# Editing a nanobody against a Rathayibacter ribonuclease domain

The starting design is a nanobody (VHH) set against a mostly loop-built surface of a ribonuclease domain-containing protein from Rathayibacter. The target sequence may be just one domain of that protein. All structures and binding effects here are computed predictions, not experimental measurements.

Target: MPERPTTLLERLDTTGEKFPNIRGGQTYDNRPEEGYMFLPTARSDGSPISYKEYDLYPKVPGQKRGLERLVTGDDGSAYYTSDHYHNFIQIRGEQ

Starting nanobody: QVQLQESGGGLVQAGSSLRLACAATGSLDNLEFTGWYRQAPGKQRGMVAIIYINGNIKYADSVKGRFTISRDNAKNTVYLQMNSLKPEDTATYYCHALLSSDDDDDDDYEDYWGQGTQVTVSS

Predicted structure:
């Protein structure tokens, strides 16, 4: 796993802000779909989890946006994907 | 439109090898990655191995060192060499491709799936 997703997560933890001039902070729609890893829907206490997604790199005009994302849960969880939400590496679980 | 067709599945004993092939027809000009997923009964479909258009390869931890993905670009065919097969590898194996679209939408990606080929590994 590359270092950049962890760097963004640390920035979000300490400042509440994403990388400047890079897309992110919108809701990630976590739903069951074939080929896509379904993330947990509820905390250990049963309350629901909402997710946000962040790009890791700025959009370059004339190029596709790319496949890499950081996804964070409001339970403190965080996940990295390099294949456009098909698979995630868990950075951390519920906090 | 892309069509994917798997072949090479079967029933084998533990410790055996199998080689899966996935032939693609249609345009792959916008291919981002292709590879293999598998689904056992009662489980979600999960990644086994993928190869990105830039040649980078990713494996599930459970198959590292036993399975090898490769791609023949001239034939538009992706292979999965499965060695040292275990009963836990029993599943339907699906070929997959993710393509980007040509339009300006930054999240306009399309998944294509094969029909699946059964691999059964007896103990």
């Amino acid at each position: 796993m590359p270092e950049r997703p962890t760097t963004l997560l640390e920035r979000l933890d300490t400042t509440g802000e994403k990388f400047p001039n890079i897309r992110g902070g919108q809701t990630y729609d976590n739903r069951p779909e074939e080929g896509y890893m379904f993330l947990p829907t509820a905390r250990s206490d049963g309350s629901p989890i909402s997710y946000k997604e962040y790009d890791l790199y700025p959009k370059v005009p004339g190029q596709k946006r790319g496949l890499e994302r950081l996804v964070t849960g409001d339970d403190g969880s965080a996940y990295y994907t390099s294949d456009h939400y098909h698979n995630f590496i868990q950075i951390r679980g519920e906090q | 439109q892309v069509q994917l067709q798997e072949s090479g599945g079967g029933l084998v004993q533990a410790g055996s090898s199998l080689r899966l092939a996935c032939a693609a027809t249609g345009s792959l000009d916008n291919l981002e990655f292709t590879g293999w997923y598998r689904q056992a009964p009662g489980k979600q479909r999960g990644m086994v191995a993928i190869i990105y258009i830039n040649g980078n390869i990713k494996y599930a931890d459970s198959v590292k060192g036993r399975f090898t993905i490769s791609r023949d670009n001239a034939k538009n065919t992706v292979y999965l060499q499965m060695n040292s097969l275990k009963p836990e590898d029993t599943a339907t194996y699906y070929c997959h491709a993710l393509l980007s679209s040509d339009d300006d939408d930054d999240d306009d990606y399309e998944d294509y799936w094969g029909q699946g080929t059964q691999v059964t590994v007896s103990s």

Residues are numbered sequentially along each chain, not by an antibody scheme. The nanobody's acidic CDR3 meets a basic patch on the target, with D106 pairing with target R23 and D107 with target R65 and R69. Binder F33, Y52, L98 and Y109 gather around target L67, S82, D83, H84 and H86, while the framework reaches target E34, G35 and N87.

Every edit is in the nanobody. Each mutant is made from, and compared with, the template, meaning the best design so far.

## S100A

Q: In terms of predicted binding, is the S100A mutant an improvement or a regression over the template?

A: An improvement, so it becomes the template. This CDR3 position rests against target K64 as either serine or alanine, suggesting that the hydroxyl is unnecessary. Elsewhere, binder Y37 gains a hydrogen bond to the target's G35 backbone, Y52 gains one to target D83, and W113 meets target E34. Binder F33 and Y52 lose contact with target L67, and M47 with target N87. The benefit may come from this wider resettling.

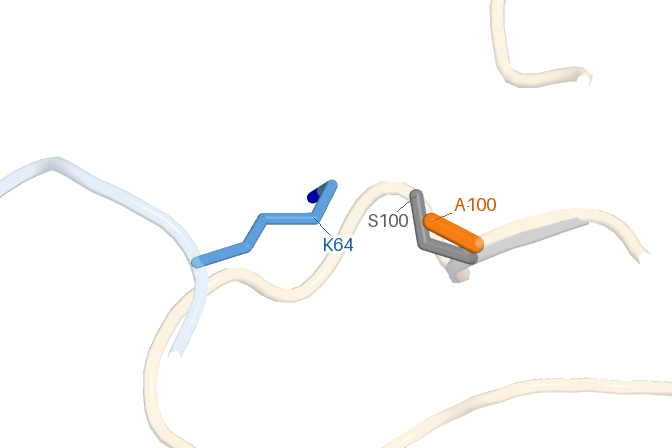
S100A beside target K64, with the old side chain in gray, the new one in orange and target residues in blue. Only one of the repeated predictions is pictured each time, with dashes for its possible hydrogen bonds; some don't hold up in repeat predictions, and the text doesn't count them.

## E32T

Q: Is E32T likely to make the binder stickier toward the target?

A: No, it is predicted to be less sticky, and the template stays. In CDR1, E32 lies against target L67, whereas threonine only brushes it. A shorter, branched side chain may suit this spot less well.

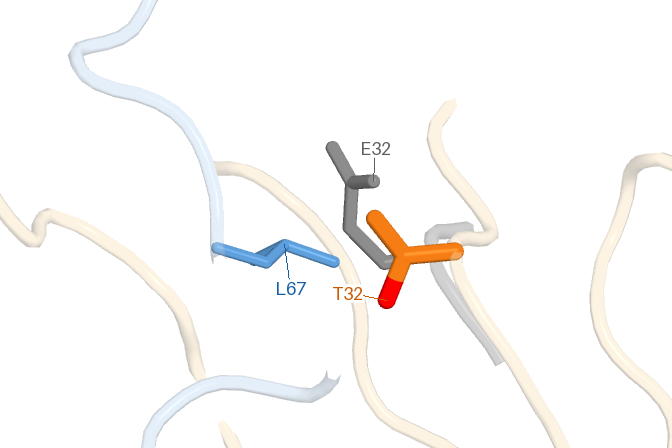
E32T with target L67.

## L98N

Q: Does L98N compromise predicted binding?

A: Yes, severely, so it is dropped. L98 in CDR3 leans on target H86. Asparagine scarcely reaches that ring, and binder D111 also loses its packing against target Y36. The two side chains are similar in size, so the loss of leucine's nonpolar surface is a plausible cause.

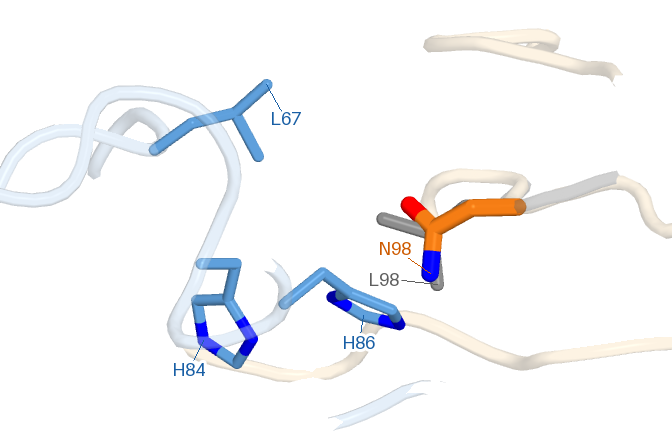
L98N with target L67, H84 and H86.

## D106N+Y109F

Q: Quick sanity check on D106N+Y109F: gain, loss, or wash?

A: A large predicted loss, and neither CDR3 edit is kept. Neutral N106 gives up the salt bridge to target R23 and only grazes target R65. F109 still sits against target L67 and H84, but lacks the hydroxyl that bonded to the target's G66 backbone. Binder S101 also loses its backbone hydrogen bond to target K64. This mutant cannot show how the blame divides between the edits.

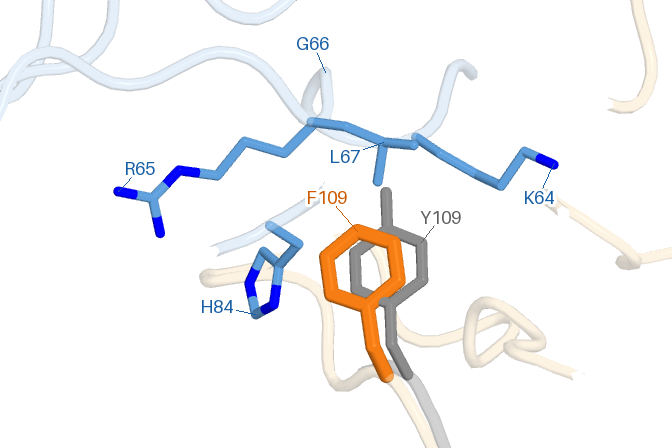
The Y109F edit with target K64, R65, G66, L67 and H84.

## I50N

Q: Which better describes the I50N mutant: a stronger binder than the template, or a weaker one?

A: A stronger binder in the prediction, and the new template. Both isoleucine and asparagine at this CDR2 position make only glancing contact with target N87, so direct contacts do not explain the gain. Binder K58 forms a hydrogen bond to target S82, which hints at an indirect effect.

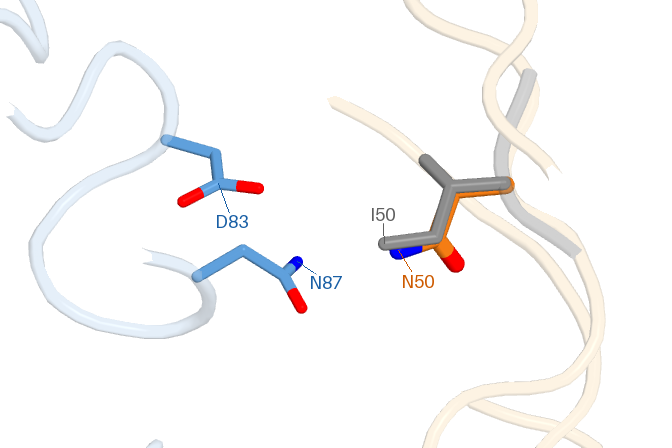
I50N with target D83 and N87.

## L98G

Q: Does L98G turn this into a better or a worse binder?

A: A much worse binder by prediction, so the template stands. Glycine removes the side chain that met target H86, and the mutant cannot be placed on the target with confidence. An empty space and a more flexible CDR3 could both contribute.

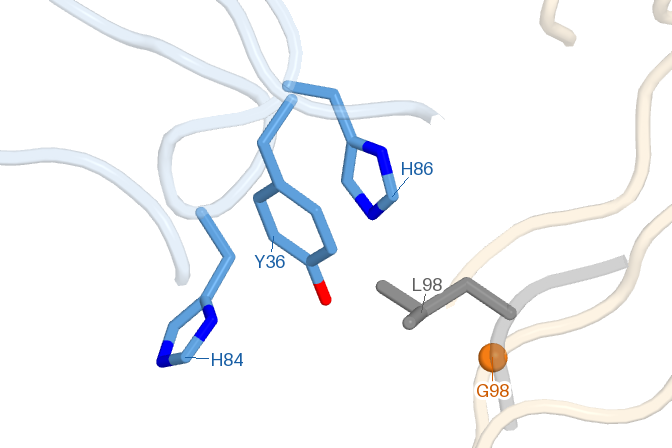
L98G with target Y36, H84 and H86.

## E32D+L98P

Q: For predicted binding, is E32D+L98P an improvement or a regression?

A: A major regression, and it is discarded. In the template, E32 touches target L67 and L98 touches target H86, but the mutant has no reliable docked arrangement. Aspartate shortens the CDR1 side chain, while proline constrains the CDR3 backbone. The earlier results at 98 make proline a suspect, though neither edit is isolated.

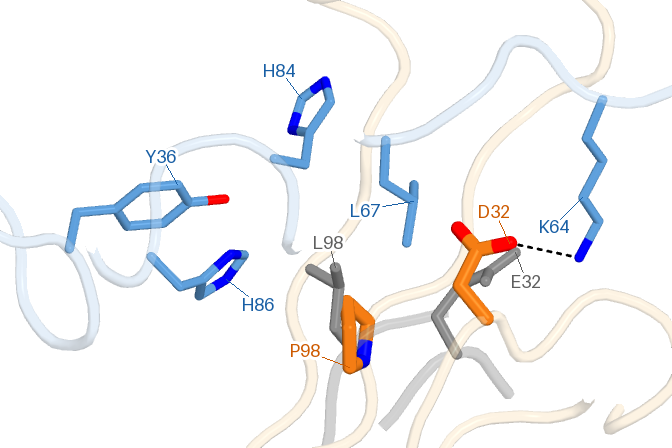
E32D+L98P with target Y36, K64, L67, H84 and H86.

## E32Q

Q: Is E32Q likely to make the nanobody stickier?

A: No, predicted binding is about unchanged, and E32 stays. Glutamine only skims target L67. Meanwhile binder D103, D105 and D106 gain contacts with target K64, and binder D111 is no longer close to the like-charged target E33. Threonine also loosens the L67 contact, so that alone cannot explain its poorer result. Side-chain length or shape may matter more here than charge.

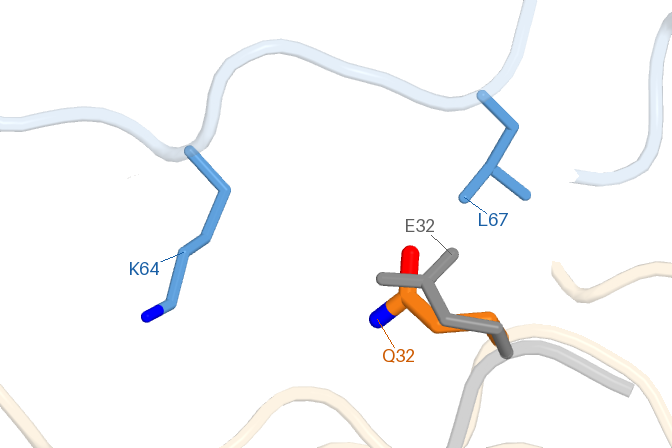
E32Q with target K64 and L67.

## F33Y

Q: Does F33Y compromise binding?

A: It doesn't; it strengthens predicted binding and joins the template. F33 in CDR1 lies against target D83 and H86. Tyrosine keeps the ring against D83, reaches target L67, and hydrogen-bonds to the D83 backbone and to H86. The added hydroxyl probably helps by finding polar partners beside the ring.

The neighbors adjust too. Binder Y52 trades its contacts with target D83 for target L67 and the S82 backbone, D103 pairs with target K64, and L98 eases away from target H86.

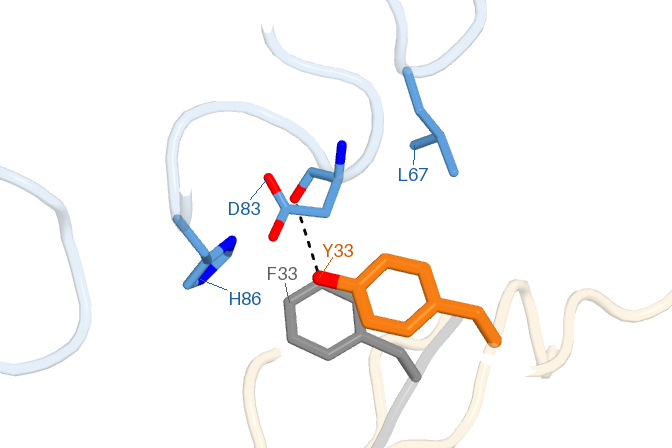
F33Y with target L67, D83 and H86.

## L98E

Q: Is L98E a gain, a loss, or a wash?

A: A heavy predicted loss, so leucine remains. L98 now has only light contact with target L67, H84 and H86. Glutamate makes a hydrogen bond to H86, but binder Y33 loses its own bond to that histidine, and binder D103 and D106 lose contacts with target K64. A charge in this enclosed-looking spot may cost more than the new bond returns.

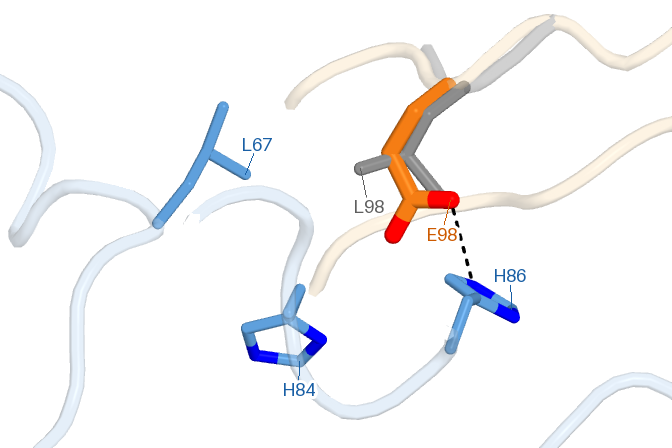
L98E with target L67, H84 and H86.

## L98Y

Q: Is the L98Y mutant a stronger binder than the template, or a weaker one?

A: A far weaker one, as modelled, and it is set aside. Tyrosine touches the target more than leucine does, pressing on H84 and H86 and hydrogen-bonding to H84. Yet binder D103 and D105 lose their bonds to target K64, and D106 loses its salt bridge to target R23. Taken together, the mutants at 98 suggest that a medium-sized nonpolar side chain helps hold CDR3 in shape.

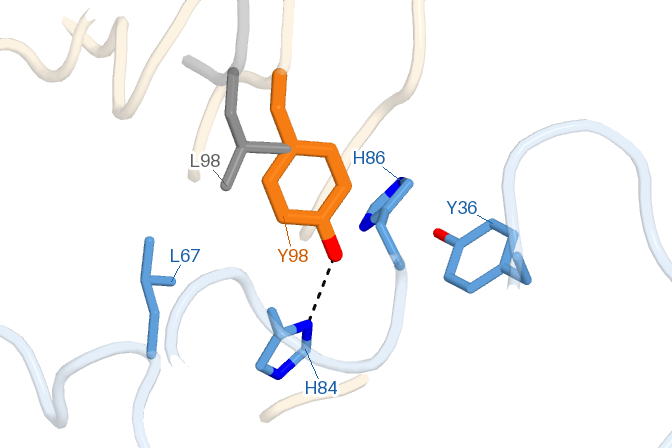
L98Y with target Y36, L67, H84 and H86.

## S101G+D111P

Q: Does S101G+D111P make for a better or a worse binder?

A: A better binder in the computation, and both CDR3 edits enter the template. G101 keeps serine's hydrogen bond to target K64, which uses the binder's backbone and needs no side chain. P111 replaces aspartate's hydrogen bonds to target Y36 and H86 with nonpolar contact against H86. The salt bridge from binder D103 to target K64 disappears. Glycine may ease a turn and proline may steady the loop, but neither can be credited separately.

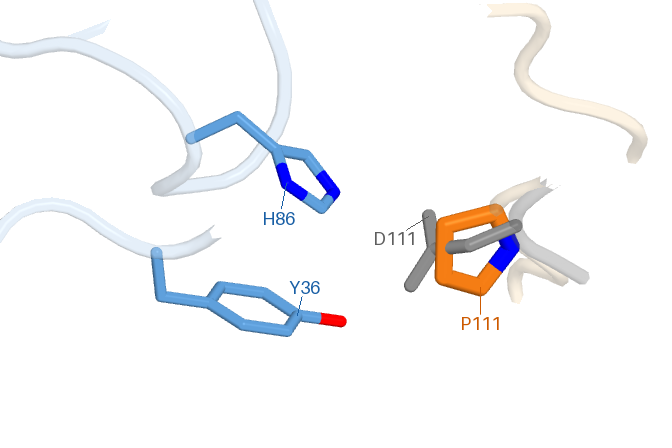
The D111P edit with target Y36 and H86.

## Y52H+D108E

Q: In terms of predicted binding, is Y52H+D108E an improvement or a regression?

A: A steep regression, and neither edit is carried forward. Y52 in CDR2 rests on target L67 and hydrogen-bonds to both the side chain and backbone of target S82. D108 in CDR3 has just a faint contact with target K64. The mutant's position on the target is uncertain. Losing tyrosine's reach seems the likelier cause, although the pair leaves that unproven.

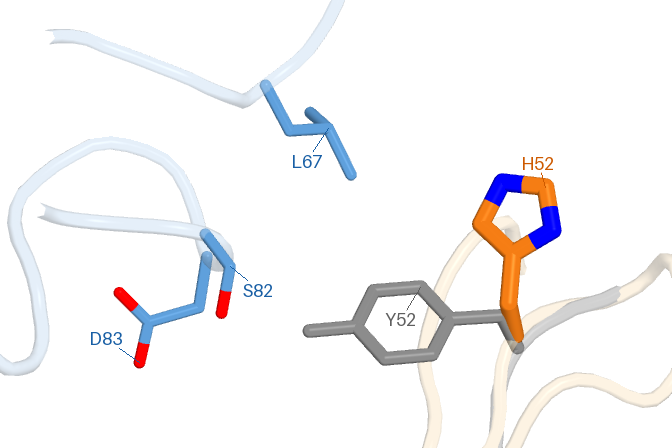
Y52H with target L67, S82 and D83, the mutant laid onto the earlier design's pose.

## D106G

Q: Is D106G likely to make the binder stickier?

A: No, it is expected to bind about the same, so the template keeps D106. That CDR3 aspartate forms salt bridges with target R23 and K59, touches target K64 and shares a backbone hydrogen bond with target R65. Glycine retains only slight contact with R65, and binder D105 and Y109 lose contacts with K64. Binder D104 gains a backbone hydrogen bond to target K59, so the acidic loop may compensate. Even a well-connected residue can be dispensable.

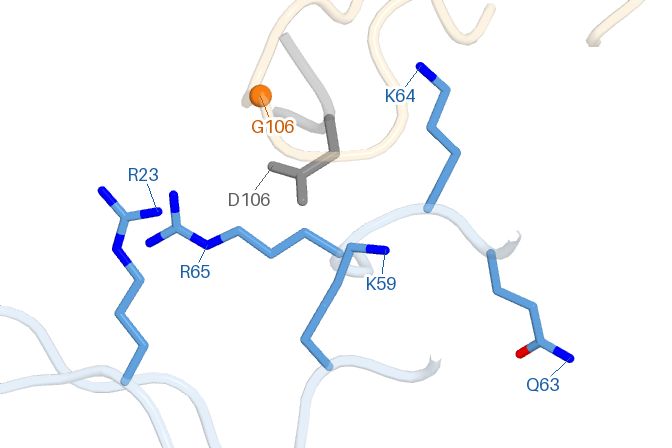
D106G with target R23, K59, Q63, K64 and R65.

## Y33N

Q: Does Y33N compromise predicted binding?

A: Yes, badly, and it is not kept. Y33 in CDR1 lies across target L67 and D83 and bonds to the D83 backbone. With asparagine, no dependable binding arrangement emerges. An amide can form hydrogen bonds, but it probably lacks the reach and broad face of the ring.

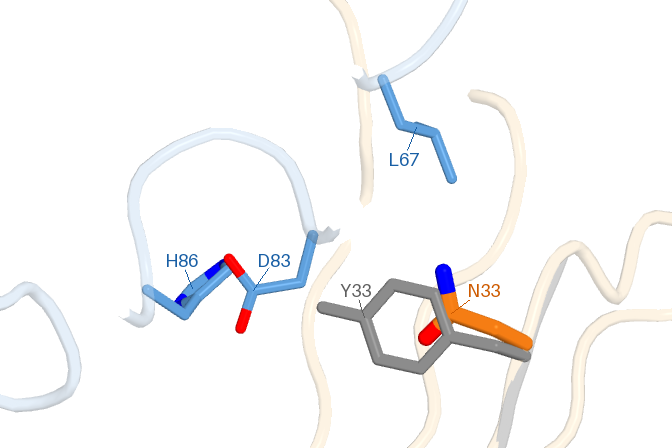
Y33N with target L67, D83 and H86, the mutant laid onto the earlier design's pose.

## Y33R

Q: What about Y33R: gain, loss, or wash?

A: A large predicted loss, so tyrosine stays. The nanobody docks differently, and in place of the contacts with target L67 and D83, its R33 forms a salt bridge with the target's E33. Arginine is long and polar, but the original arrangement appears to depend on an aromatic ring here.

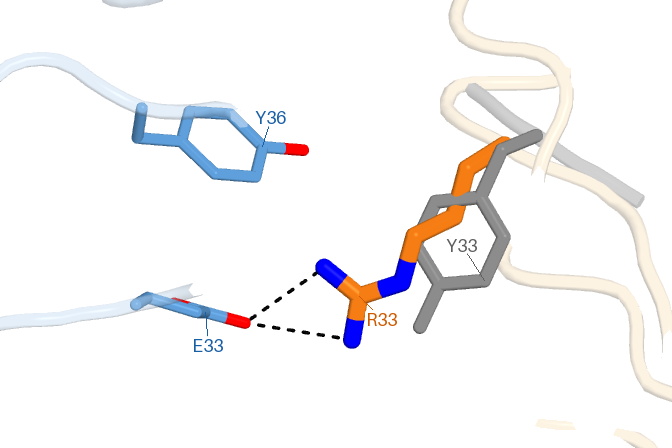
Y33R with target E33 and Y36, the old binder laid onto the new pose.

## Y109F

Q: Is the Y109F mutant a stronger binder than the template, or a weaker one?

A: Neither; it is predicted to bind equivalently, and Y109 stays. Phenylalanine preserves this CDR3 position's contacts with target L67 and H84, while giving up target K64 and the hydrogen bond to the G66 backbone. The hydroxyl therefore seems optional. The earlier D106N+Y109F loss may reflect asparagine itself, the combination or the older template, but the missing charge at 106 is an incomplete explanation given D106G.

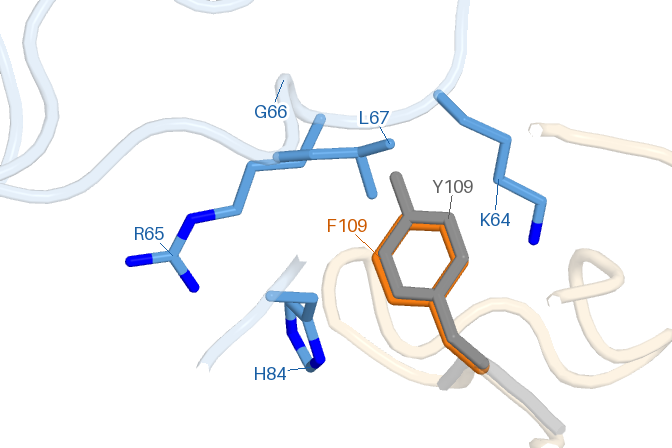
Y109F with target K64, R65, G66, L67 and H84.

## Y109T

Q: Does Y109T turn this into a better or a worse binder?

A: A much worse binder by prediction, leaving the template as it is. Threonine removes the ring that spans target K64, L67 and H84, and the complex can no longer be modelled with confidence. Set beside Y109F, this suggests that the ring is what matters and a hydroxyl on a short side chain cannot replace it.

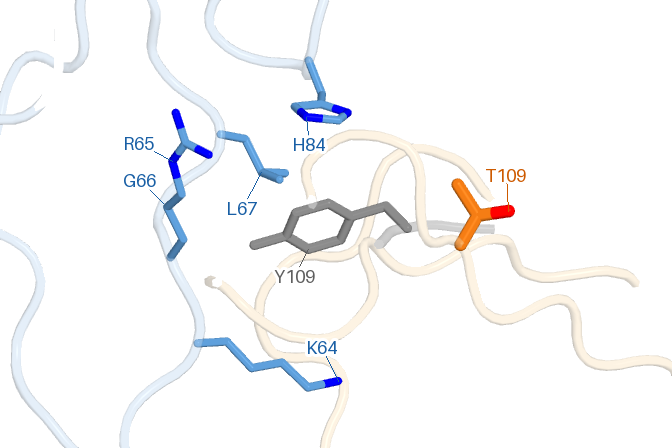
Y109T with target K64, R65, G66, L67 and H84.

## The resulting design

The best design carries F33Y+I50N+S100A+S101G+D111P. It is predicted to bind far better than the start, with a confidently modelled interface.

Final nanobody: QVQLQESGGGLVQAGSSLRLACAATGSLDNLEYTGWYRQAPGKQRGMVANIYINGNIKYADSVKGRFTISRDNAKNTVYLQMNSLKPEDTATYYCHALLAGDDDDDDDYEPYWGQGTQVTVSS

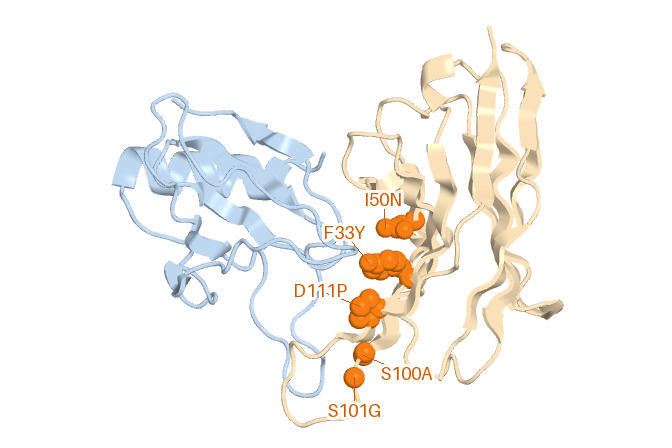
The whole final complex, with the target in pale blue, the binder in pale orange and side chains that differ from the start as orange spheres.

## What this target wants from a binder

The predictions favor aromatic rings around target L67, D83 and H84. At binder position 33, tyrosine is preferred, probably because it adds hydrogen bonding to its packing. At 109, tyrosine or phenylalanine serves. Y52 links target L67 and S82 and seems worth keeping, though it is changed only in a pair. Position 98 favors leucine over every replacement tried, even those that add contacts.

Near target K64, the predictions favor small residues: A100, and G101 together with P111 against target H86. They also prefer asparagine to isoleucine at 50, and glutamate or glutamine to threonine at 32.

Acidic CDR3 residues face the target's basic patch, but D106 can give way to glycine with little predicted change. The salt bridges from binder D107 to target R65 and R69, and from binder R45 to target E34, appear in both the starting and final models, though their importance is untested.

Above all, the predictions argue against removing the rings at 33 and 109, or exchanging L98 for a polar, charged, bulky or very small residue.